# Redesigning a minibinder for a cod CARD domain-containing protein

The target is a CARD domain-containing protein from Gadus morhua.

Target sequence: LAEEVTVPRELRRIRSEFVKGVSEPAIKGLLDDLWQQKVFSSEEKDYVMAERTKADQARRLIDMVFGKGERASQAMIDSMKKRDQHLCSTLGLMSSPAGVGKLLPLIYF

Starting binder: QKVLKKFEKSYKKLKRQYAKSGNSDEAEYVLDILADTRIEIQKVNKKIQELKKKKNNPKSKKKAKKLKKILIISLKQFKRLLIILFKILKKNSA

Folding the sequences together gives this model.
């Protein structure tokens, strides 16, 4: 309904697991994709990569995408689906169209 | 500097509004990111001011130019998050 103009719920939901599970090559790939799609500038890409740890890079990446809004958030999710289907499956991005958190236990019932 | 004061005023106003309307996980999440971004802006701005006092050094000029780019990115992020928080609190108060 009004979800296209609201805070990107998917990124808020997955943040901690994304930070924990994302690989360094996936961070670099995501940044390249978002730069190519004009979501991030070169300076913003460098700003993310300036963090010393993988976890801090992941936090800065997802928090910046969240701040940029729904289109940026969808672009990140689309890129993740292409680059790491395993992580996306673990995060519930492939089967979670609308605001339902951890669906896997419910699906078994 | 003027932009910082304006954003700081908006941030404090929205924090008070959040405290009055009760907790929501959505607003709390945005406030956490805002707090981190605010700290970074303050640190970067302080470093820029320190480097201005030593501006006869070519390395200081290059550092200051880099920090100004970071400041611009952080200020844009802060502004975007303030707008998001405003929308959340408006929705909750309707």
């Amino acid at each position: 309904l009004a979800e296209e103009v609201t805070v990107p719920r998917e990124l808020r939901r997955i943040r901690s697991e994304f930070v924990k599970g994302v690989s360094e090559p996936a961070i670099k790939g995501l940044l390249d994709d978002l730069w190519q799609q004009k979501v991030f500038s070169s300076e913003e890409k460098d700003y993310v990569m300036a963090e010393r740890t993988k976890a801090d890079q992941a936090r800065r990446l997802i928090d910046m995408v969240f701040g940029k809004g729904e289109r940026a958030s969808q672009a990140m999710i689309d890129s993740m689906k292409k680059r790491d289907q395993h992580l996306c499956s673990t995060l519930g991005l492939m089967s979670s169209p609308a605001g339902v958190g951890k669906l896997l236990p419910l699906i078994y019932f | 500097q003027k932009v910082l004061k304006k954003f700081e005023k908006s941030y404090k106003k929205l924090k008070r509004q959040y405290a009055k309307s009760g907790n929501s996980d959505e607003a709390e999440y945005v406030l956490d990111i805002l707090a981190d971004t605010r700290i970074e802006i303050q640190k970067v701005n302080k470093k820029i001011q320190e480097l201005k006092k030593k501006k006869n050094n070519p390395k200081s000029k290059k550092k200051a130019k880099k920090l100004k780019k970071i400041l611009i990115i952080s200020l844009k992020q802060f502004k975007r998050l303030l707008i998001i928080l405003f929308k959340i609190l408006k929705k909750n108060s309707a």

Nothing here is measured: all structures and effects on binding are computed predictions.

## Candidate 1: R80Y

The R80Y variant is predicted to bind far less strongly than the template, the best design so far and initially the starting binder. In binder helix 3, R80 rests against target G67 and K68. Tyrosine removes a like-charge pairing with that lysine, yet the variant cannot be placed reliably on the target.

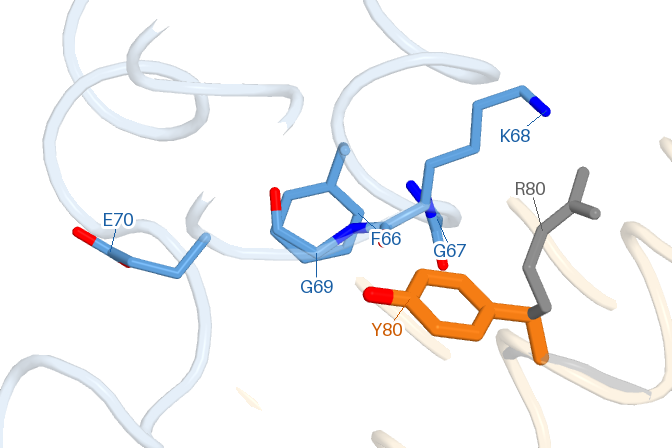
R80Y near target G67 and K68, with the old side chain gray, the new one orange and target residues blue. These views use one predicted model apiece and draw its polar contacts as dashes; the description keeps to bonds found in a majority of the models.

## Candidate 2: I73F

The predicted effect of I73F is a large loss of binding. Binder I73, in helix 3, fits against target E43, E44 and Y47. No dependable complex emerges with phenylalanine, perhaps because its ring is too bulky.

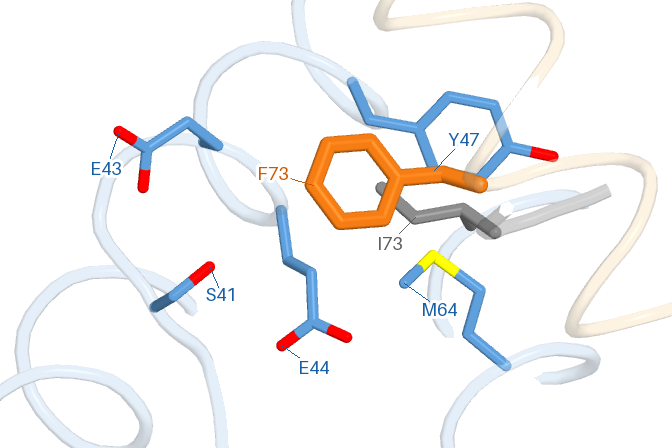
I73F beside target E43, E44 and Y47.

## Candidate 3: I33V

With I33V, the binder is expected to bind worse. Its helix 2 residue I33 touches target D63 and F66, whereas the shorter valine reaches only D63. New contacts elsewhere, including a salt bridge from binder D32 to target R12, apparently do not compensate.

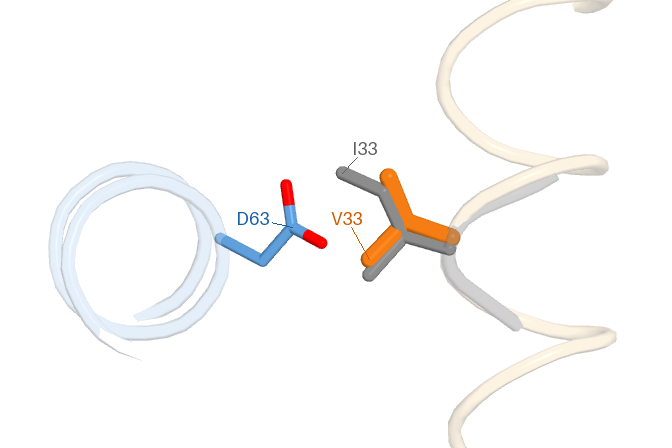
I33V beside target D63.

## Candidate 4: E26Q+I33V+R80S

E26Q+I33V+R80S is predicted to impair binding. Binder Q26 gains target P8, but valine again misses target F66, and serine gives up target K68 and only grazes G67. I33V is unfavorable alone, so the other replacements' contributions are unclear.

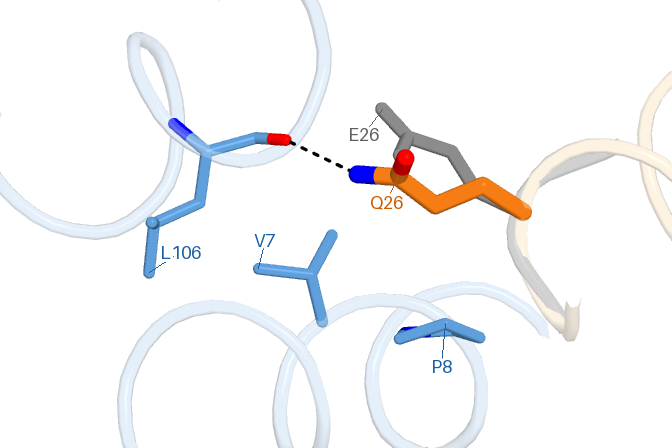
E26Q near target V7 and P8.

## Candidate 5: Y29R

The Y29R variant binds far less strongly than the template in the prediction. Binder Y29, in helix 2, lies against target R12, R15 and F66. Arginine leaves the binder's placement uncertain, plausibly because it removes an aromatic surface and brings positive charge near two target arginines.

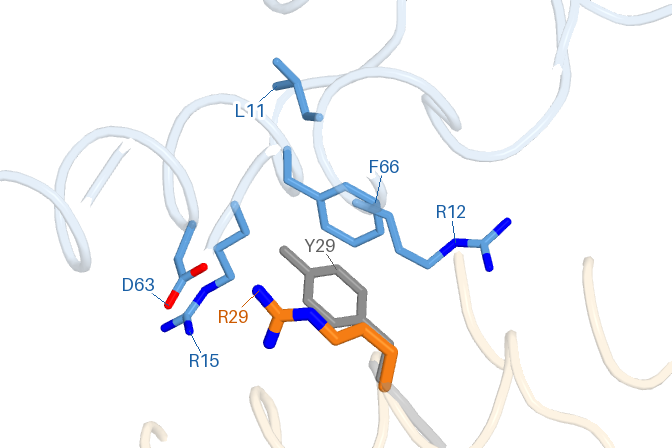
Y29R among target R12, R15 and F66.

## Candidate 6: I33R+I73D+I84V

Under I33R+I73D+I84V, computed target engagement falls sharply, and no credible arrangement is found. The template's isoleucines cover target D63 and F66, the E43/E44/Y47 patch, and G67, respectively. Putting charges into packed sites may be costly, especially aspartate beside two glutamates, but no replacement is isolated.

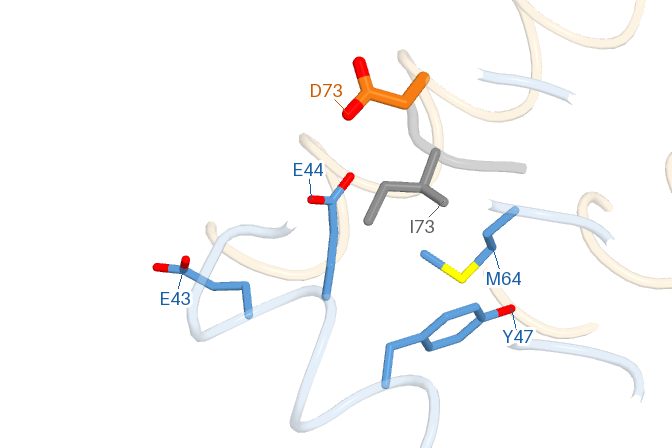
I73D beside target E43, E44 and Y47.

## Candidate 7: Q77W

If Q77W is made, binding is expected to be much worse. Binder Q77, in helix 3, hydrogen-bonds to the backbone of target D63 and touches target M64. Tryptophan yields no trustworthy complex; its large ring probably cannot reproduce that polar fit.

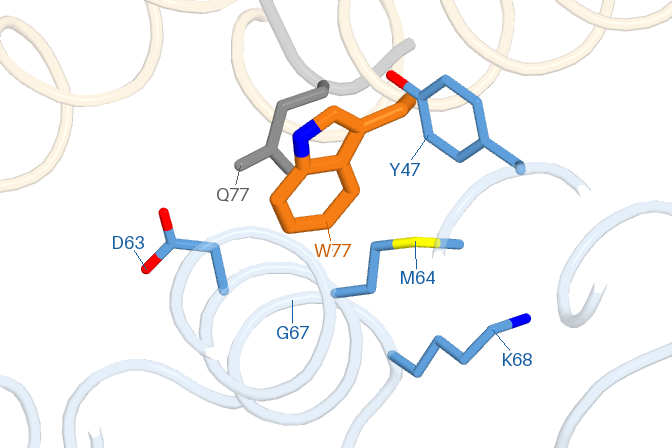
Q77W near target D63 and M64.

## Candidate 8: I33L

I33L improves predicted binding and enters the template. Leucine meets the same target residues, D63 and F66, while binder Q77 loses target M64. The contacts do not explain the gain, though branching farther from the backbone may suit this surface or the helix.

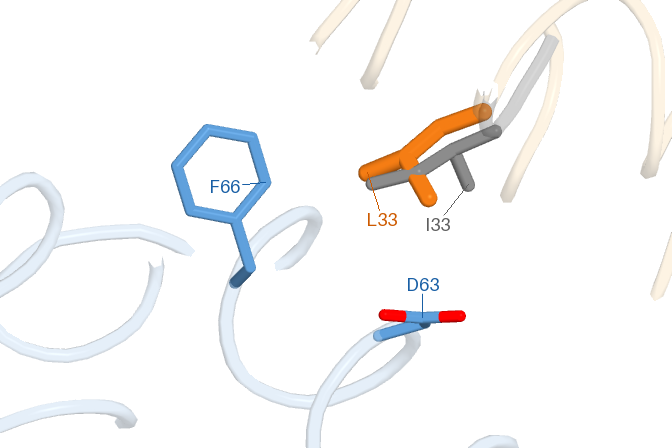
I33L beside target D63 and F66.

## Candidate 9: I70Y

The I70Y variant is modelled as binding more strongly and becomes the template. In binder helix 3, tyrosine keeps isoleucine's contact with target Y47 and extends to A50, suggesting that broader coverage helps. Binder Q77 also regains target M64, while binder E40 loses a hydrogen bond to target Y47.

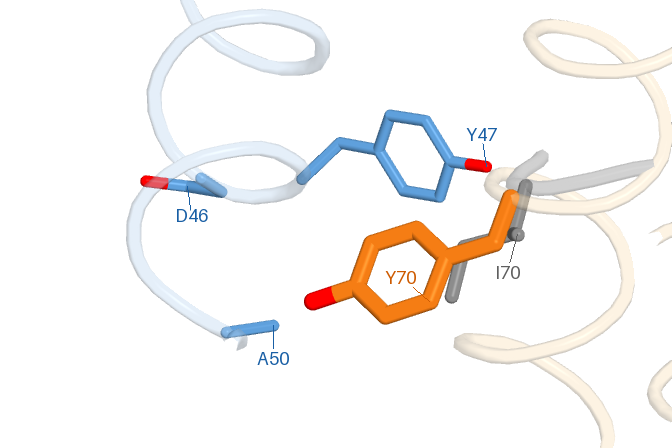
I70Y beside target D46, Y47 and A50.

## Candidate 10: Y70V

The computed effect of Y70V is reduced engagement relative to the template. Valine retains target Y47 but falls short of A50, supporting the idea that reach matters here.

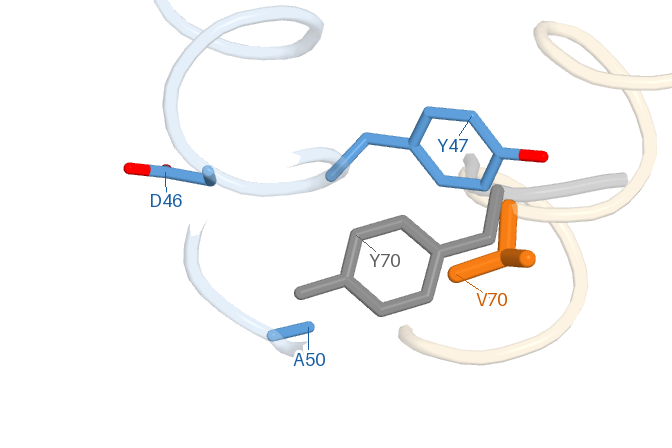
Y70V beside target D46, Y47 and A50.

## Candidate 11: L81G

With L81G, the binder is predicted to bind far worse. Its helix 3 leucine presses on target F66; glycine makes no lasting contact, and the binder shifts. Lost hydrophobic packing and a more flexible helix may both contribute.

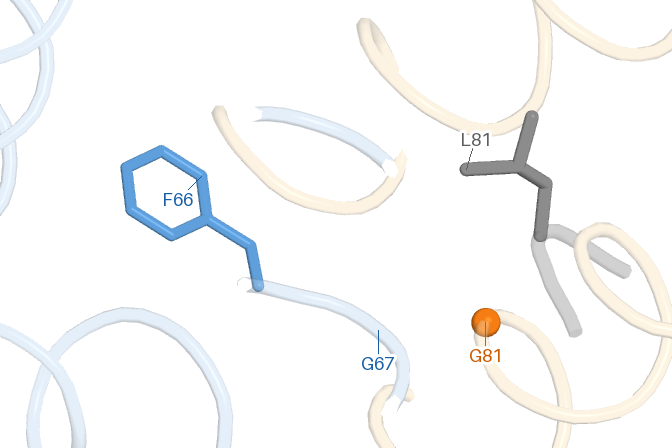
L81G near target F66 and G67.

## Candidate 12: E26P+Y70H+R80I

E26P+Y70H+R80I is expected to impair binding. Binder position 26 trades target R12 for a glancing contact with target P8, histidine loses target A50, and isoleucine loses target K68. Binder D36 also approaches the like-charged target D63. Proline may strain helix 2, but these effects cannot be separated.

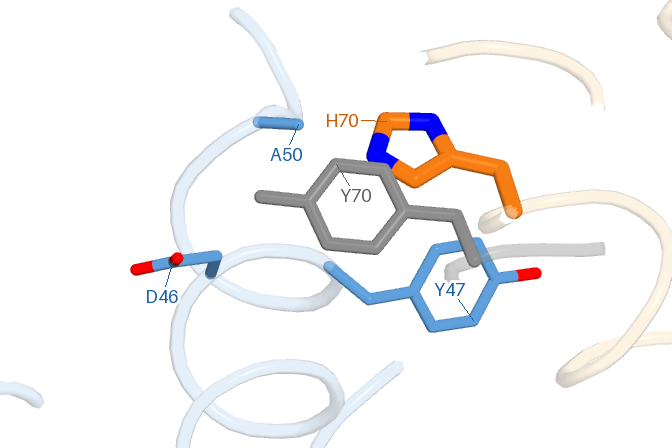
Y70H beside target D46, Y47 and A50.

## Candidate 13: E26N

The E26N variant is predicted to bind about as strongly as the template and is not kept. The side chain moves from target R12 to P8, while binder D32 forms a salt bridge with target R12. This and other added contacts bring no evident net benefit.

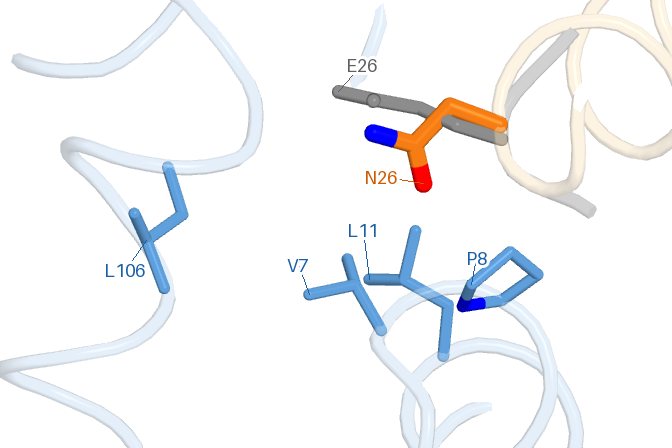
E26N near target V7, P8 and L11.

## Candidate 14: Y29F+T37E+K43R

Under Y29F+T37E+K43R, modelled engagement is comparable to that of the template, which stays unchanged. Binder F29 keeps tyrosine's partners and adds target L11. At two previously unengaged helix 2 positions, binder E37 brushes target Y47 and binder R43 nears the like-charged target R60. Binder L33 loses target D63, so gains and losses may cancel.

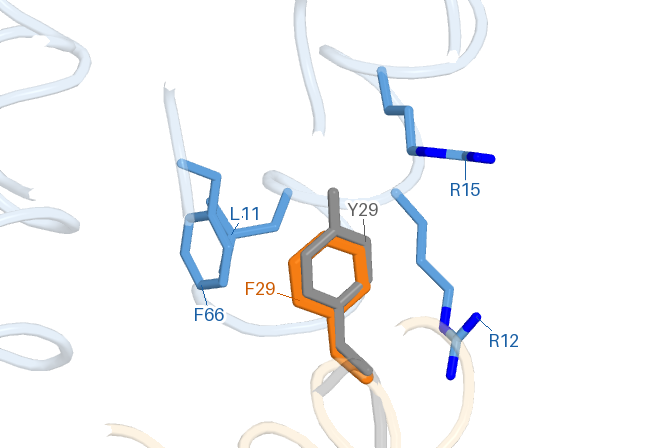
Y29F among target L11, R12, R15 and F66.

## Candidate 15: D25I+Y29F+E40D

If D25I+Y29F+E40D is made, binding is predicted to improve, and all three helix 2 replacements join the template. Where binder D25 only skims target R12, isoleucine covers the nonpolar target residues V5 and P8. Binder F29 again adds target L11. Binder D40 preserves the salt bridge to target R60, although it sits near the acidic target E51.

Elsewhere, binder D32 pairs with target R12, binder I84 reaches target F66, and binder S74 loses its hydrogen bond to target Y47. Wider hydrophobic coverage is a plausible explanation, but the credit belongs to the set.

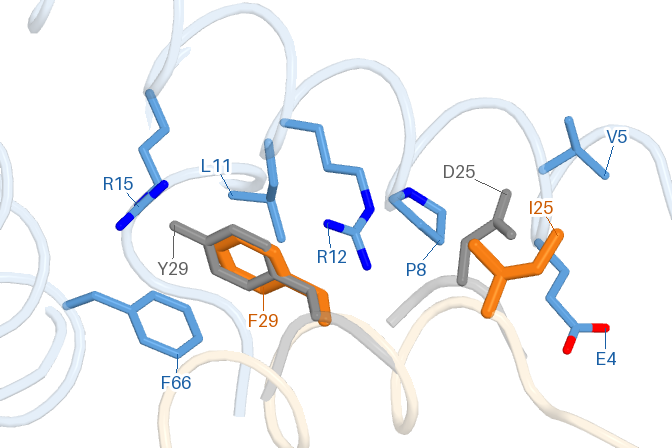
Y29F and D25I near target V5, P8, L11, R12, R15 and F66.

## Candidate 16: D40A

D40A severely impairs computed binding. Alanine gives up the salt bridge and only grazes target Y47 and R60. Binder V30, L81 and I84 also lose target F66, so the disturbance extends well beyond the replaced residue.

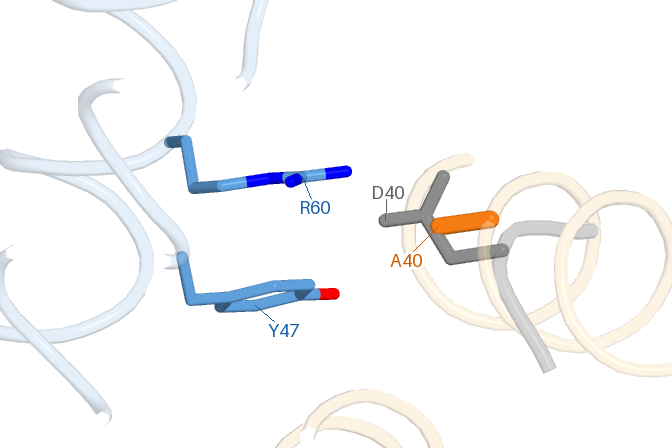
D40A near target Y47 and R60.

## Candidate 17: K69R

The K69R variant is expected to bind about as strongly as the template and is not adopted. In binder helix 3, arginine turns lysine's faint contact with target E43 into a salt bridge. The cost of pulling both charges away from water may offset their attraction.

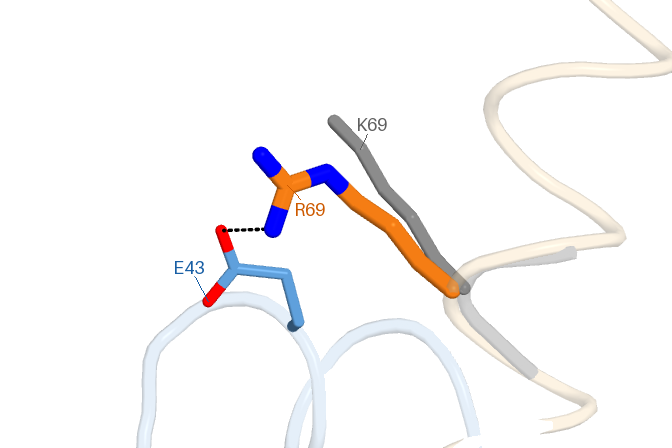
K69R beside target E43.

## Candidate 18: D40S

D40S leaves predicted engagement about level with the template, which keeps aspartate. Like alanine, serine loses the salt bridge, removes the like-charge pairing with target E51 and only brushes target Y47 and R60. The missing bridge alone therefore cannot explain D40A. A polar side chain may be enough here, though the contacts do not show why.

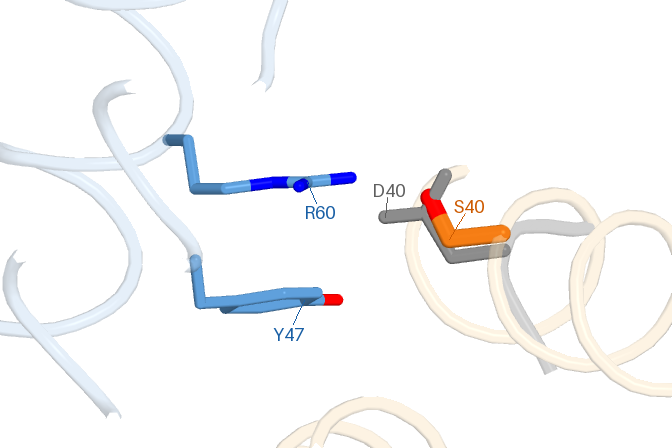
D40S near target Y47 and R60.

## The resulting design

The best design is candidate 15, carrying D25I+Y29F+I33L+E40D+I70Y. It is predicted to bind far better than the starting binder, with a confidently modelled interface.

Final sequence: QKVLKKFEKSYKKLKRQYAKSGNSIEAEFVLDLLADTRIDIQKVNKKIQELKKKKNNPKSKKKAKKLKKYLIISLKQFKRLLIILFKILKKNSA

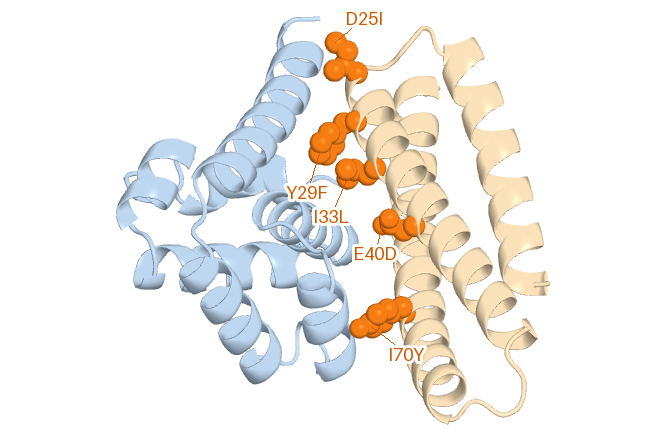
The final complex, with the target pale blue, the binder pale orange and side chains that differ from the start as orange spheres.

## What this target wants

The predictions favor hydrophobic packing around target F66, supplied by binder F29, V30, L33, L81 and I84. On binder helix 2, they favor an aromatic ring at 29 and leucine over isoleucine or valine at 33. Isoleucine at 25 extends the surface to target V5 and P8, though it is tested only in combination. Binder D32 and D40 pair with target R12 and R60, but serine serves about as well as aspartate at 40.

On binder helix 3, the favored residues are tyrosine at 70, spanning target D46, Y47 and A50; isoleucine at 73, against target E43, E44 and Y47; and glutamine at 77, bonding to the backbone of target D63. Binder R80 is worth keeping despite neighboring target K68, since every candidate replacing it fares worse.

The predictions argue against the bulky aromatics tried at binder positions 73, 77 and 80, arginine at 29, valine at 33 or 70, alanine at 40 and glycine at 81. An extra salt bridge does not by itself ensure stronger predicted binding.